# Shaping an antibody against an XRE family regulator

The target is an XRE family transcriptional regulator, or possibly one domain of it, from unclassified Caudoviricetes.

Target sequence: MGVLKIKEAIEMAKSKGVKITQMKIARKIWPDSTPAAQRVNMYNLVNGETARVSPDWIKIISEECGVTADFLLGINKDE

Starting antibody Fv: VH: EVQLVESGGGLIQPGGSLRLSCAASGLTFSDDIMSWVRQAPGKGLEWVSVIYNERYIFYADSVKGRFTISRDNSKNTLYLQMNSLRAEDTAVYYCARYYFDDESWGQGTLVTVSS VL: DIQMTQSPSSLSASVGDRVTITCQASQDDSLELNWYQQKPGKAPKLLIYDDDELYTGVPSRFSGSGSGTDFTFTISSLQPEDIATYYCQQIAPNSWTFGQGTRLEIK

Backbone model:
């Protein structure tokens, strides 16, 4: 299972003046969850520990950070 | 309205053990984030540990293997089991709670590790 | 653990001055950064969370900014009640590291 490029997407967004953090993203992905659940879920997502990643989460991250889904997934990234 | 009260501090010799408690009132624990933060006399704040839930618990490097954070939601109490205590563990120990936009701190309990 | 380097370690300023405190993280961590005020004998009080969000009930003269590894805390017009020690804290999923603190005094 690949690791989503969330940290990289945030840094790209910040370089463009977007005010975004992992926790701001987590609150948008899981708006009905407690802060504890949001942090655990984001920890797992960033570290590649999430068993099943929703396409809706990828869409939200892509929109908030201004990156493509392919960027987040690392699909076309050379090693 | 939310109050956190730490207890269990005291004087202990190096190598000893102590268990700190943090009792909460004005709320019922559920998915609260809880942490321990310490402050040596005249020094700055040092994070010690955080518990998100039973499976996601983290420690500062300085206490890994010696300290264990836990909580009992039925008793609204957070714990810190401190083993193999050292002089550098001497500090006021605060518990803190994070829930949505709310953050609460206790007033601290003093642990002194000295011969 | 991440190291947080806070500057300056102490600062004297006059009422009405603009005060700036900086923090630098040892790693480029995109999580969130908080700022705390602590007065002698008291527990810390949260002022700024999530890099730049003002905590409820905190006066608007306090602000935070920054990204990547470099963060700044500002008091736009220093008041006598702002005498305290200030701390940054970086929240990573697995560590909640504080800076070493900045003691602020009024001239």
């Amino acid at each position: 299972m690949g690791v989503l490029k969330i940290k990289e997407a945030i840094e790209m967004a910040k370089s463009k003046g977007v005010k975004i953090t992992q926790m701001k993203i987590a609150r948008k992905i899981w708006p009905d969850s407690t802060p504890a659940a949001q942090r655990v879920n984001m920890y797992n997502l960033v570290n590649g520990e999430t068993a099943r990643v929703s396409p809706d989460w990828i869409k939200i991250i892509s929109e908030e950070c201004g990156v493509t889904a392919d960027f987040l997934l690392g699909i076309n990234k050379d090693e | 309205e939310v109050q956190l009260v730490e207890s269990g501090g005291g004087l202990i010799q190096p190598g000893g053990s102590l268990r700190l408690s943090c009792a909460a009132s004005g709320l019922t624990f559920s998915d609260d984030i809880m942490s321990w933060v310490r402050q040596a006399p005249g020094k700055g704040l040092e994070w010690v540990s955080v518990i998100y839930n039973e499976r996601y618990i983290f420690y500062a490097d300085s206490v890994k293997g010696r300290f264990t954070i836990s909580r009992d939601n039925s008793k609204n109490t957070l714990y810190l089991q401190m083993n193999s205590l050292r002089a550098e563990d001497t500090a006021v120990y605060y518990c803190a709670r994070y829930y949505f936009d709310d953050e609460s701190w206790g007033q601290g309990t003093l642990v002194t590790v000295s011969s | 653990d991440i190291q947080m380097t806070q500057s300056p370690s102490s600062l004297s300023a006059s009422v009405g001055d603009r005060v700036t405190i900086t923090c630098q993280a040892s790693q480029d961590d995109s999580l969130e950064l908080n700022w705390y005020q602590q007065k002698p004998g008291k527990a810390p009080k949260l002022l700024i969370y999530d890099d730049d969000e003002l905590y409820t009930g905190v006066p608007s003269r306090f602000s935070g900014s920054g990204s990547g590894t470099d963060f700044t805390f500002t008091i736009s017009s220093l008041q006598p009640e702002d005498i305290a020690t200030y701390y940054c804290q970086q929240i990573a999923p697995n560590s909640w590291t504080f800076g070493q603190g900045t003691r602020l005094e009024i001239k």

The design's heavy-chain loops rest on target T34, P35, A36, R39, V40 and Y43, while acidic light-chain residues pair with target K19, K24, R27 and R39. Nothing here is measured: the structures are computed, and each mutation's effect is deduced from how a structure predictor scores the interface.

Numbering is sequential along each chain. Residues not marked heavy-chain or light-chain are the target's.

## 1. What do heavy-chain Y to I at position 56 and F to K at position 100 do?

The tyrosine touches V40 and Y43 and hydrogen-bonds to N44; the phenylalanine lies against T34 and P35. The predicted effect is negative. No reliable pose emerges, so neither mutation can be blamed individually.

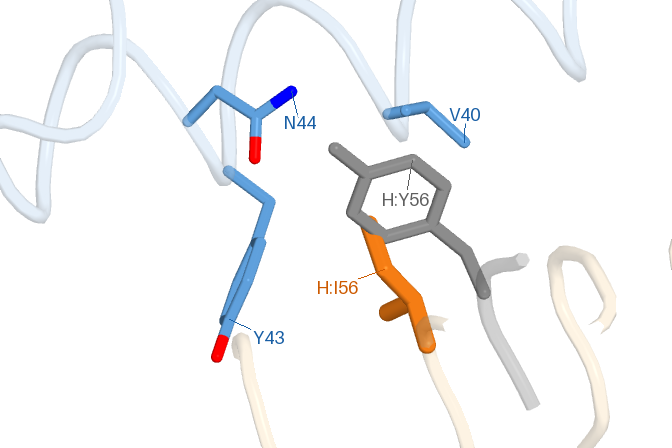
Heavy-chain Y to I at position 56 near V40, Y43 and N44, with the old side chain gray, the new orange and target residues blue. In every panel, a dashed line is a polar contact in that particular model; the discussion ignores those that don't recur across predictions.

## 2. How about heavy-chain F to L at position 100 with light-chain E to M at position 32?

The phenylalanine contacts T34 and P35, and the glutamate forms a salt bridge with R39. The score is essentially unchanged. Leucine only grazes P35, but methionine meets M23, and new light-chain packing may offset the losses.

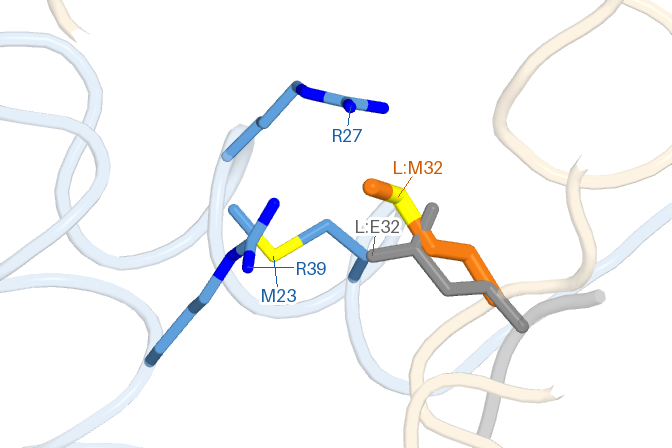
Light-chain E to M at position 32, with M23, R27 and R39.

## 3. What follows from heavy-chain F to V at position 58 and light-chain D to N at position 51?

The phenylalanine leans on Y43; the aspartate brushes K14 and T21. By the score, the pair is inferior. The model finds no dependable placement, leaving the cause unclear.

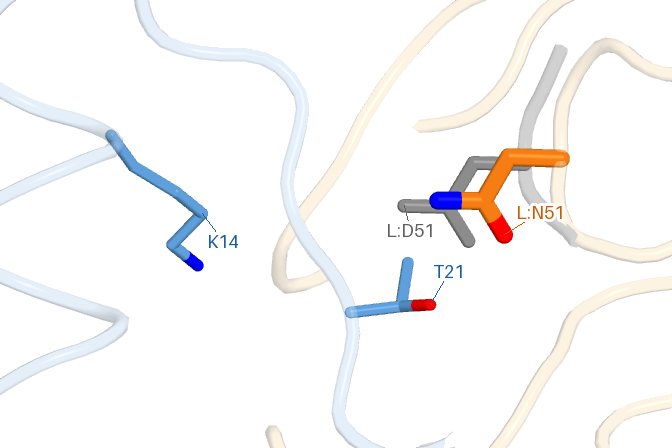
Light-chain D to N at position 51, with K14 and T21.

## 4. Do heavy-chain D to G at position 32 and light-chain S to D at position 30 matter?

The aspartate has no steady contact, and the serine skims Q22. The predicted effect is neutral. Light-chain D30 reaches I10 and pairs with K14, but light-chain D52 loses K19, perhaps an even trade.

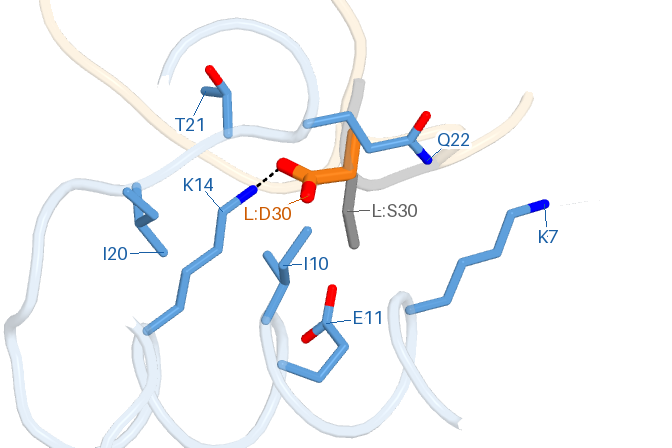
Light-chain S to D at position 30, with nearby residues including I10, K14 and Q22.

## 5. What happens with light-chain D to L at position 50?

This aspartate hydrogen-bonds to T21 and forms salt bridges with K24 and R27. The design scores about level with the running best. Leucine settles against M23 while heavy-chain D101 takes over R27, which may compensate.

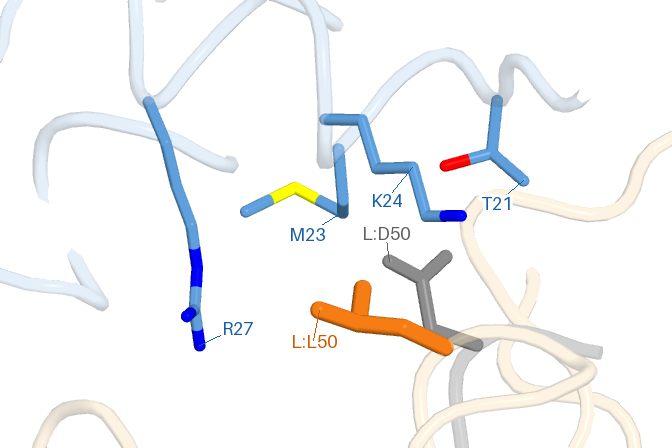
Light-chain D to L at position 50, with T21, M23, K24 and R27.

## 6. What does light-chain P to I at position 93 bring?

The proline touches only Y43. The mutant is superior by the score and becomes the running best. Isoleucine spans R39, V40 and Y43, and its larger nonpolar side chain probably covers this helix face better, although some heavy-chain contacts with Y43 and N44 disappear.

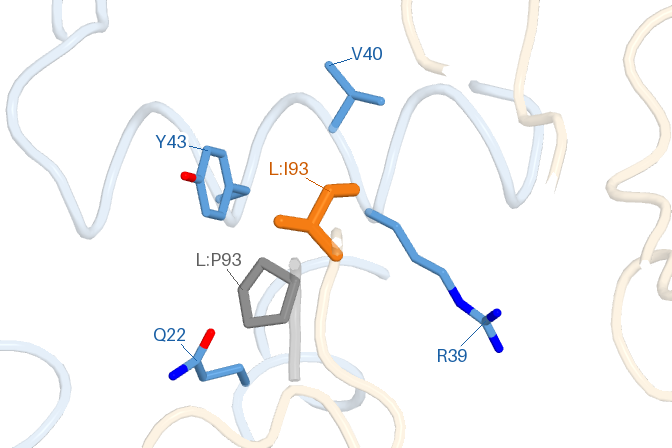
Light-chain P to I at position 93, with Q22, R39, V40 and Y43.

## 7. How does heavy-chain Y to H at position 56 fare?

The tyrosine now packs only against V40. The score hardly moves, and the mutation is not kept. Histidine retains that contact, suggesting a smaller ring suffices.

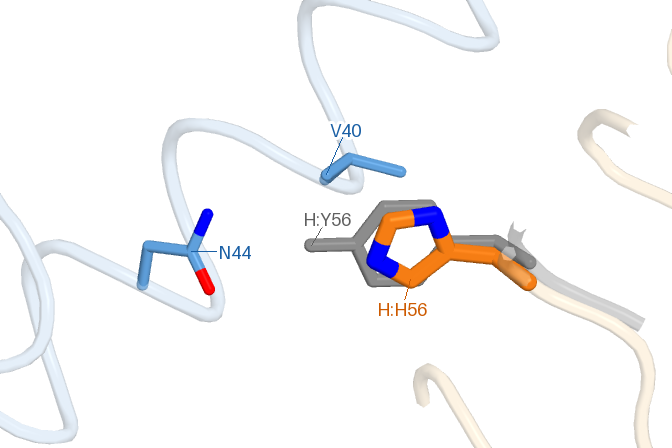
Heavy-chain Y to H at position 56, with V40 and N44.

## 8. What comes of heavy-chain Y to D at position 98?

This CDR-H3 tyrosine has no lasting target contact. The predicted effect is positive, and the aspartate is carried forward. It forms a salt bridge with R39, likely turning an idle position into a useful charge partner, while heavy-chain Y99 and F100 gain T34 and S33, respectively.

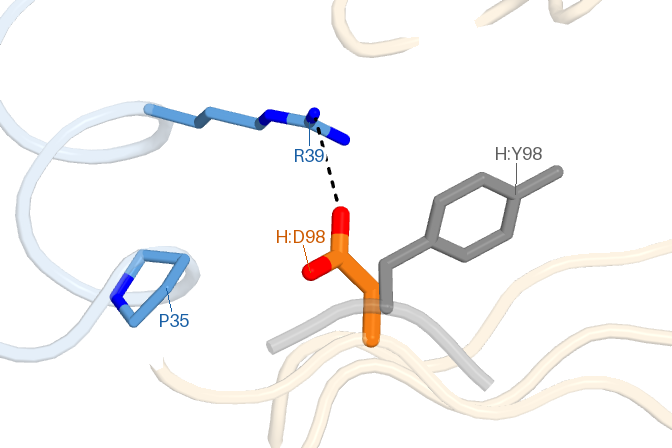
Heavy-chain Y to D at position 98, with P35 and R39.

## 9. Does heavy-chain E to P at position 103 make a difference?

The glutamate makes no steady contact. The result is inferior by the score. Proline makes none either, but the newly gained T34 and S33 contacts vanish, possibly because its rigid backbone reshapes CDR-H3.

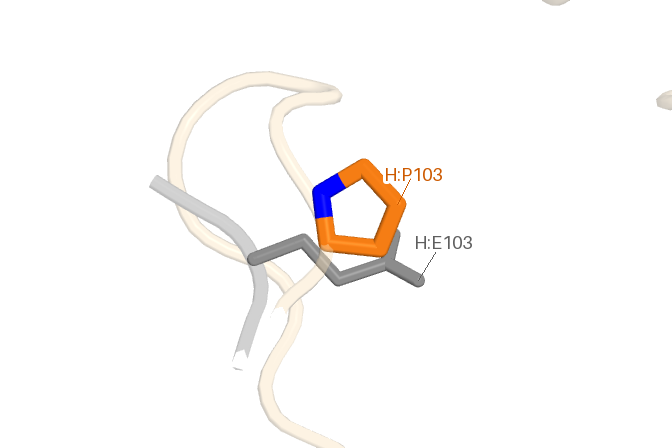
Heavy-chain E to P at position 103, with no target residue close enough to draw.

## 10. What about heavy-chain Y to D at position 99 with light-chain L to I at position 31?

The tyrosine rests on T34; the leucine contacts Q22, M23, R39 and M42. Together the mutations have a negative predicted effect. Aspartate scarcely reaches P35, isoleucine keeps only M23, and heavy-chain F100 loses S33 and T34. Thinner packing may be responsible, though neither mutation is isolated.

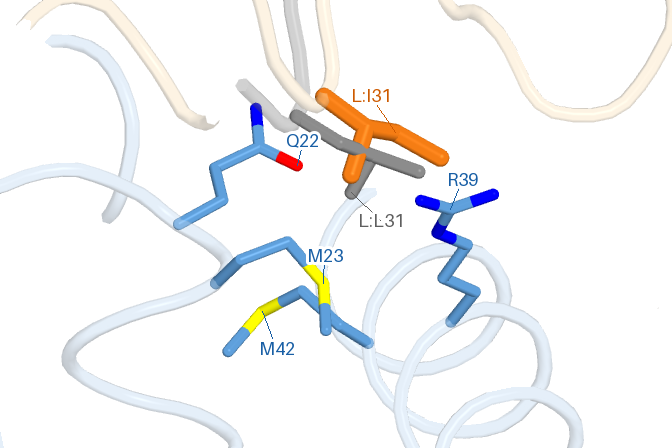
Light-chain L to I at position 31, with Q22, M23, R39 and M42.

## 11. What do light-chain Y to A at position 49 and D to A at position 50 do?

The framework tyrosine brushes R27, while the aspartate engages T21, K24 and R27. This design is far inferior by the score. The alanines make almost no contact, and neighboring salt bridges rearrange. Since leucine is tolerated at light-chain position 50, lost bulk across the pair may matter more than charge alone.

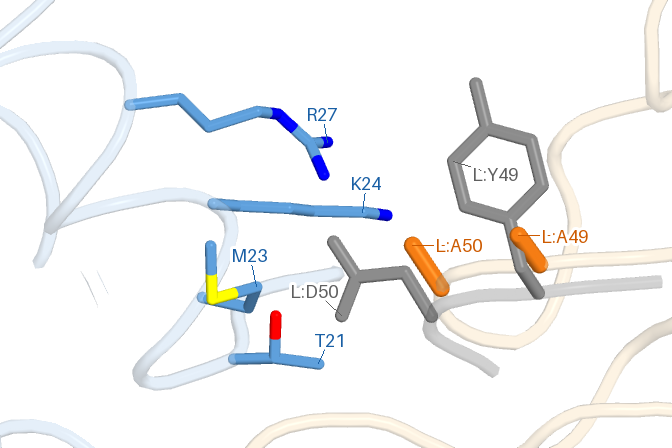
Light-chain Y to A at position 49 and D to A at position 50, with T21, M23, K24 and R27.

## 12. How do light-chain L to I at position 31 and E to P at position 53 combine?

The leucine touches Q22, M23, R39 and M42; the glutamate pairs with K24. The predicted effect is negligible, so neither is kept. Isoleucine holds only M23 and proline grazes K24, but light-chain D52 gains K19 and light-chain I91 gains R39, perhaps balancing the losses.

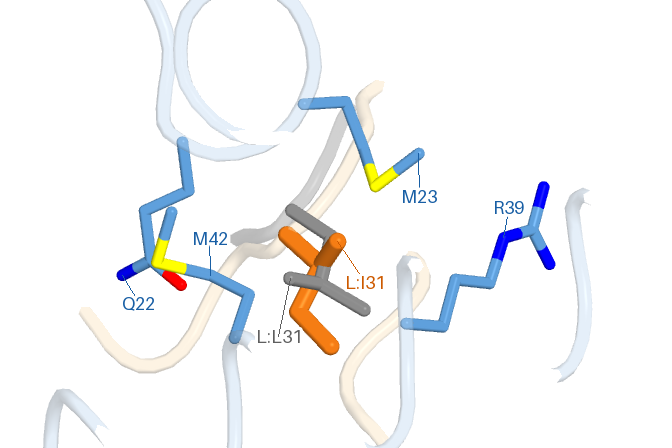
Light-chain L to I at position 31, beside Q22, M23, R39 and M42.

## 13. What results from heavy-chain D to E at position 31 and light-chain I to V at position 93?

The aspartate hydrogen-bonds to T34, and the isoleucine covers R39, V40 and Y43. The score rates the pair inferior. Glutamate touches T34 without the hydrogen bond, and the shorter valine misses V40; either loss could contribute.

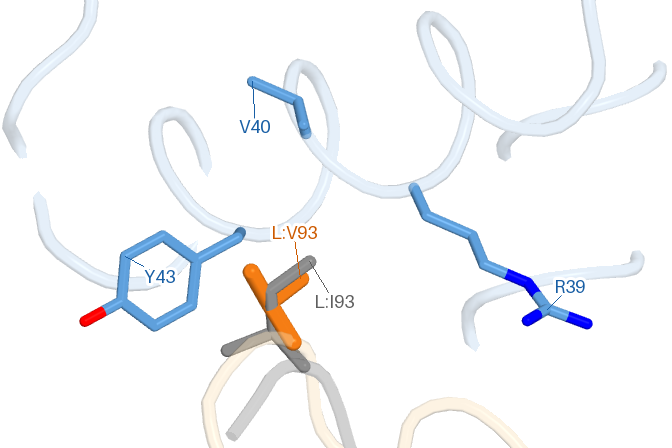
Light-chain I to V at position 93, with R39, V40 and Y43.

## 14. What is the effect of light-chain E to Q at position 32?

The glutamate now touches M23 and bridges to both R27 and R39. The predicted effect is negative. Glutamine keeps M23 and hydrogen-bonds to R39, but cannot form salt bridges. Charge probably helps in this setting, though methionine is tolerated in trial 2, where the glutamate bridges only to R39.

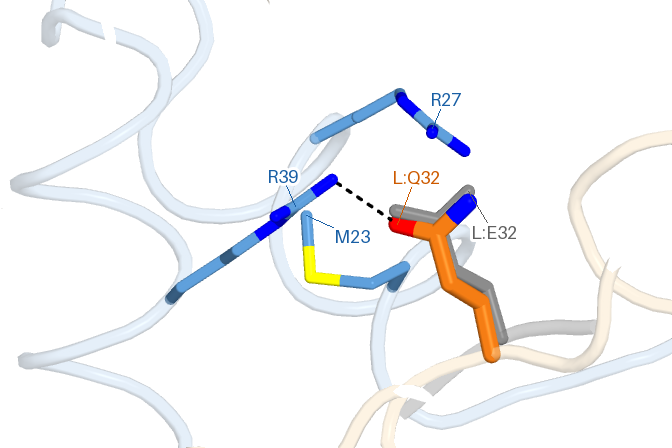
Light-chain E to Q at position 32, with M23, R27 and R39.

## 15. What does light-chain E to P at position 53 do alone?

The glutamate forms a salt bridge with K24. The score stays about the same. Proline hardly contacts K24, whose other acidic partners probably suffice. Comparison with trial 12 suggests that isoleucine at light-chain position 31 is also roughly neutral.

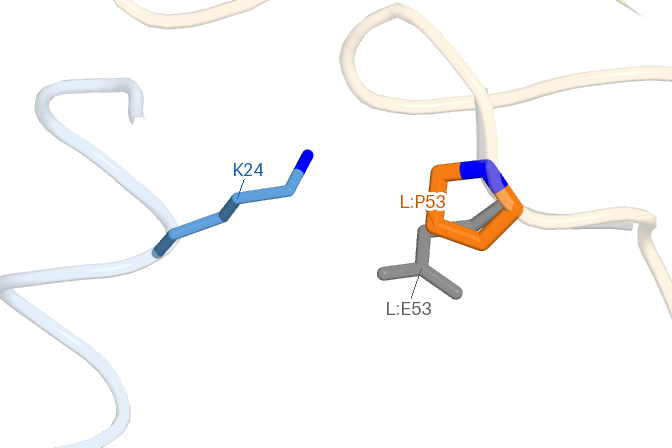
Light-chain E to P at position 53, with K24.

## 16. How do light-chain L to I at position 31 and W to F at position 96 fare?

The leucine contacts Q22, M23, R39 and M42; the tryptophan just brushes R39. The pair is superior by the score, and both join the running best. Isoleucine touches M23 and R39, phenylalanine remains marginal, and light-chain D28 and S30 gain backbone hydrogen bonds with K7 and Q22. The smaller ring may let the loops reseat, but it is never tested alone.

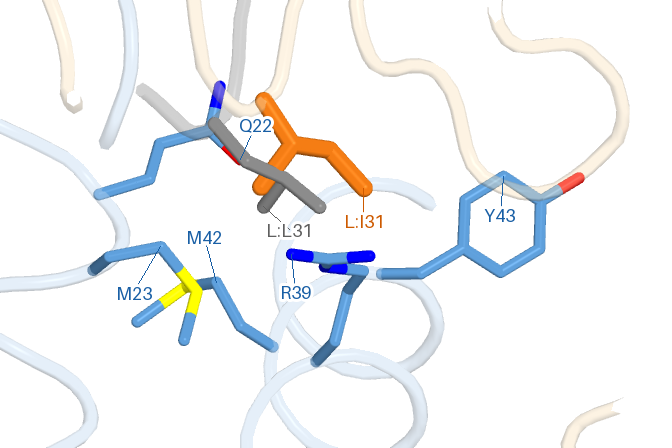
Light-chain L to I at position 31, with Q22, M23, R39, M42 and Y43.

## 17. What follows from heavy-chain E to D at position 54 and F to Y at position 100?

The glutamate has no steady contact; the phenylalanine sits against T34 and P35. The predicted effect is positive, and both are kept. Aspartate stays clear of the target, while tyrosine reaches M23, R27 and P35. A ring with a polar tip plausibly suits this mixed surface, though the pairing leaves credit uncertain.

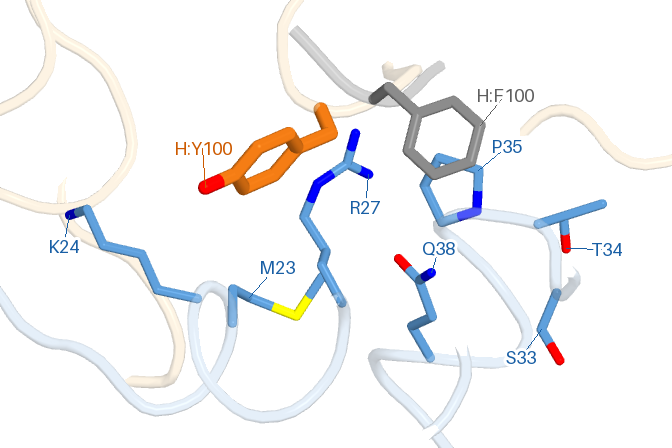
Heavy-chain F to Y at position 100, with nearby residues including M23, R27 and P35.

## 18. What about heavy-chain Y to R at position 99 and Y to W at position 100?

The first tyrosine touches P35, the second M23, R27 and P35. By the score, this design is inferior. Arginine finds no steady partner and tryptophan misses M23. Lost packing or added positive charge near a basic surface could explain it.

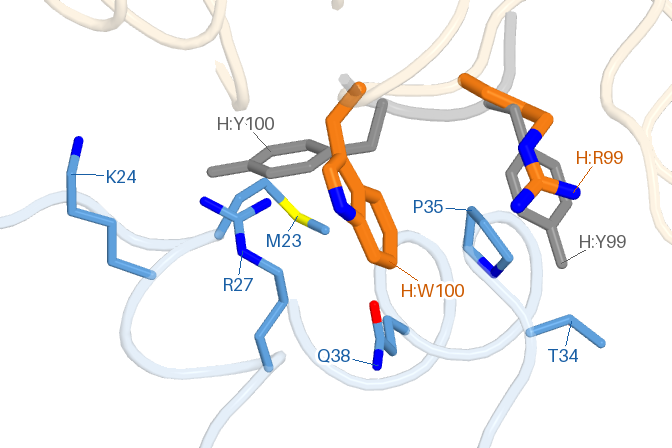
Heavy-chain Y to R at position 99 and Y to W at position 100, with nearby residues including M23, R27 and P35.

## What does this target want from a binder?

The best design comes from trial 17. It is far superior to the start by the score, with a confidently predicted interface. Its mutations leave heavy-chain D54, D98 and Y100 and light-chain I31, I93 and F96.

Final sequence: VH: EVQLVESGGGLIQPGGSLRLSCAASGLTFSDDIMSWVRQAPGKGLEWVSVIYNDRYIFYADSVKGRFTISRDNSKNTLYLQMNSLRAEDTAVYYCARDYYDDESWGQGTLVTVSS VL: DIQMTQSPSSLSASVGDRVTITCQASQDDSIELNWYQQKPGKAPKLLIYDDDELYTGVPSRFSGSGSGTDFTFTISSLQPEDIATYYCQQIAINSFTFGQGTRLEIK

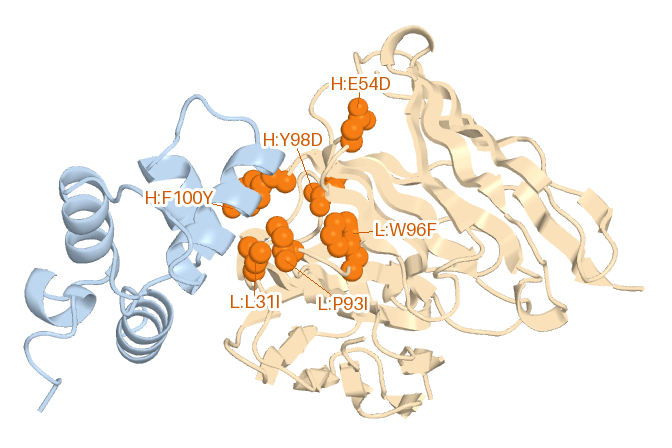
The final complex, with the target pale blue, the binder pale orange and side chains that differ from the start as orange spheres.

The predictions favor acidic partners for R39, at heavy-chain position 98 and light-chain position 32, and an isoleucine-sized nonpolar side chain at light-chain position 93 against R39, V40 and Y43. These have the clearest support, from single mutations. Paired mutations also point toward tyrosines at heavy-chain positions 99 and 100, covering P35, M23 and R27. Acidic light-chain residues 50 to 53 meet K14, K19 and K24, although the charge at position 50 or 53 can be given up individually.

The predictions argue against alanines at light-chain positions 49 and 50 together, glutamine at light-chain position 32 and proline at heavy-chain position 103. Less conclusively, they disfavor charged replacements for the aromatic residues at heavy-chain positions 99 and 100.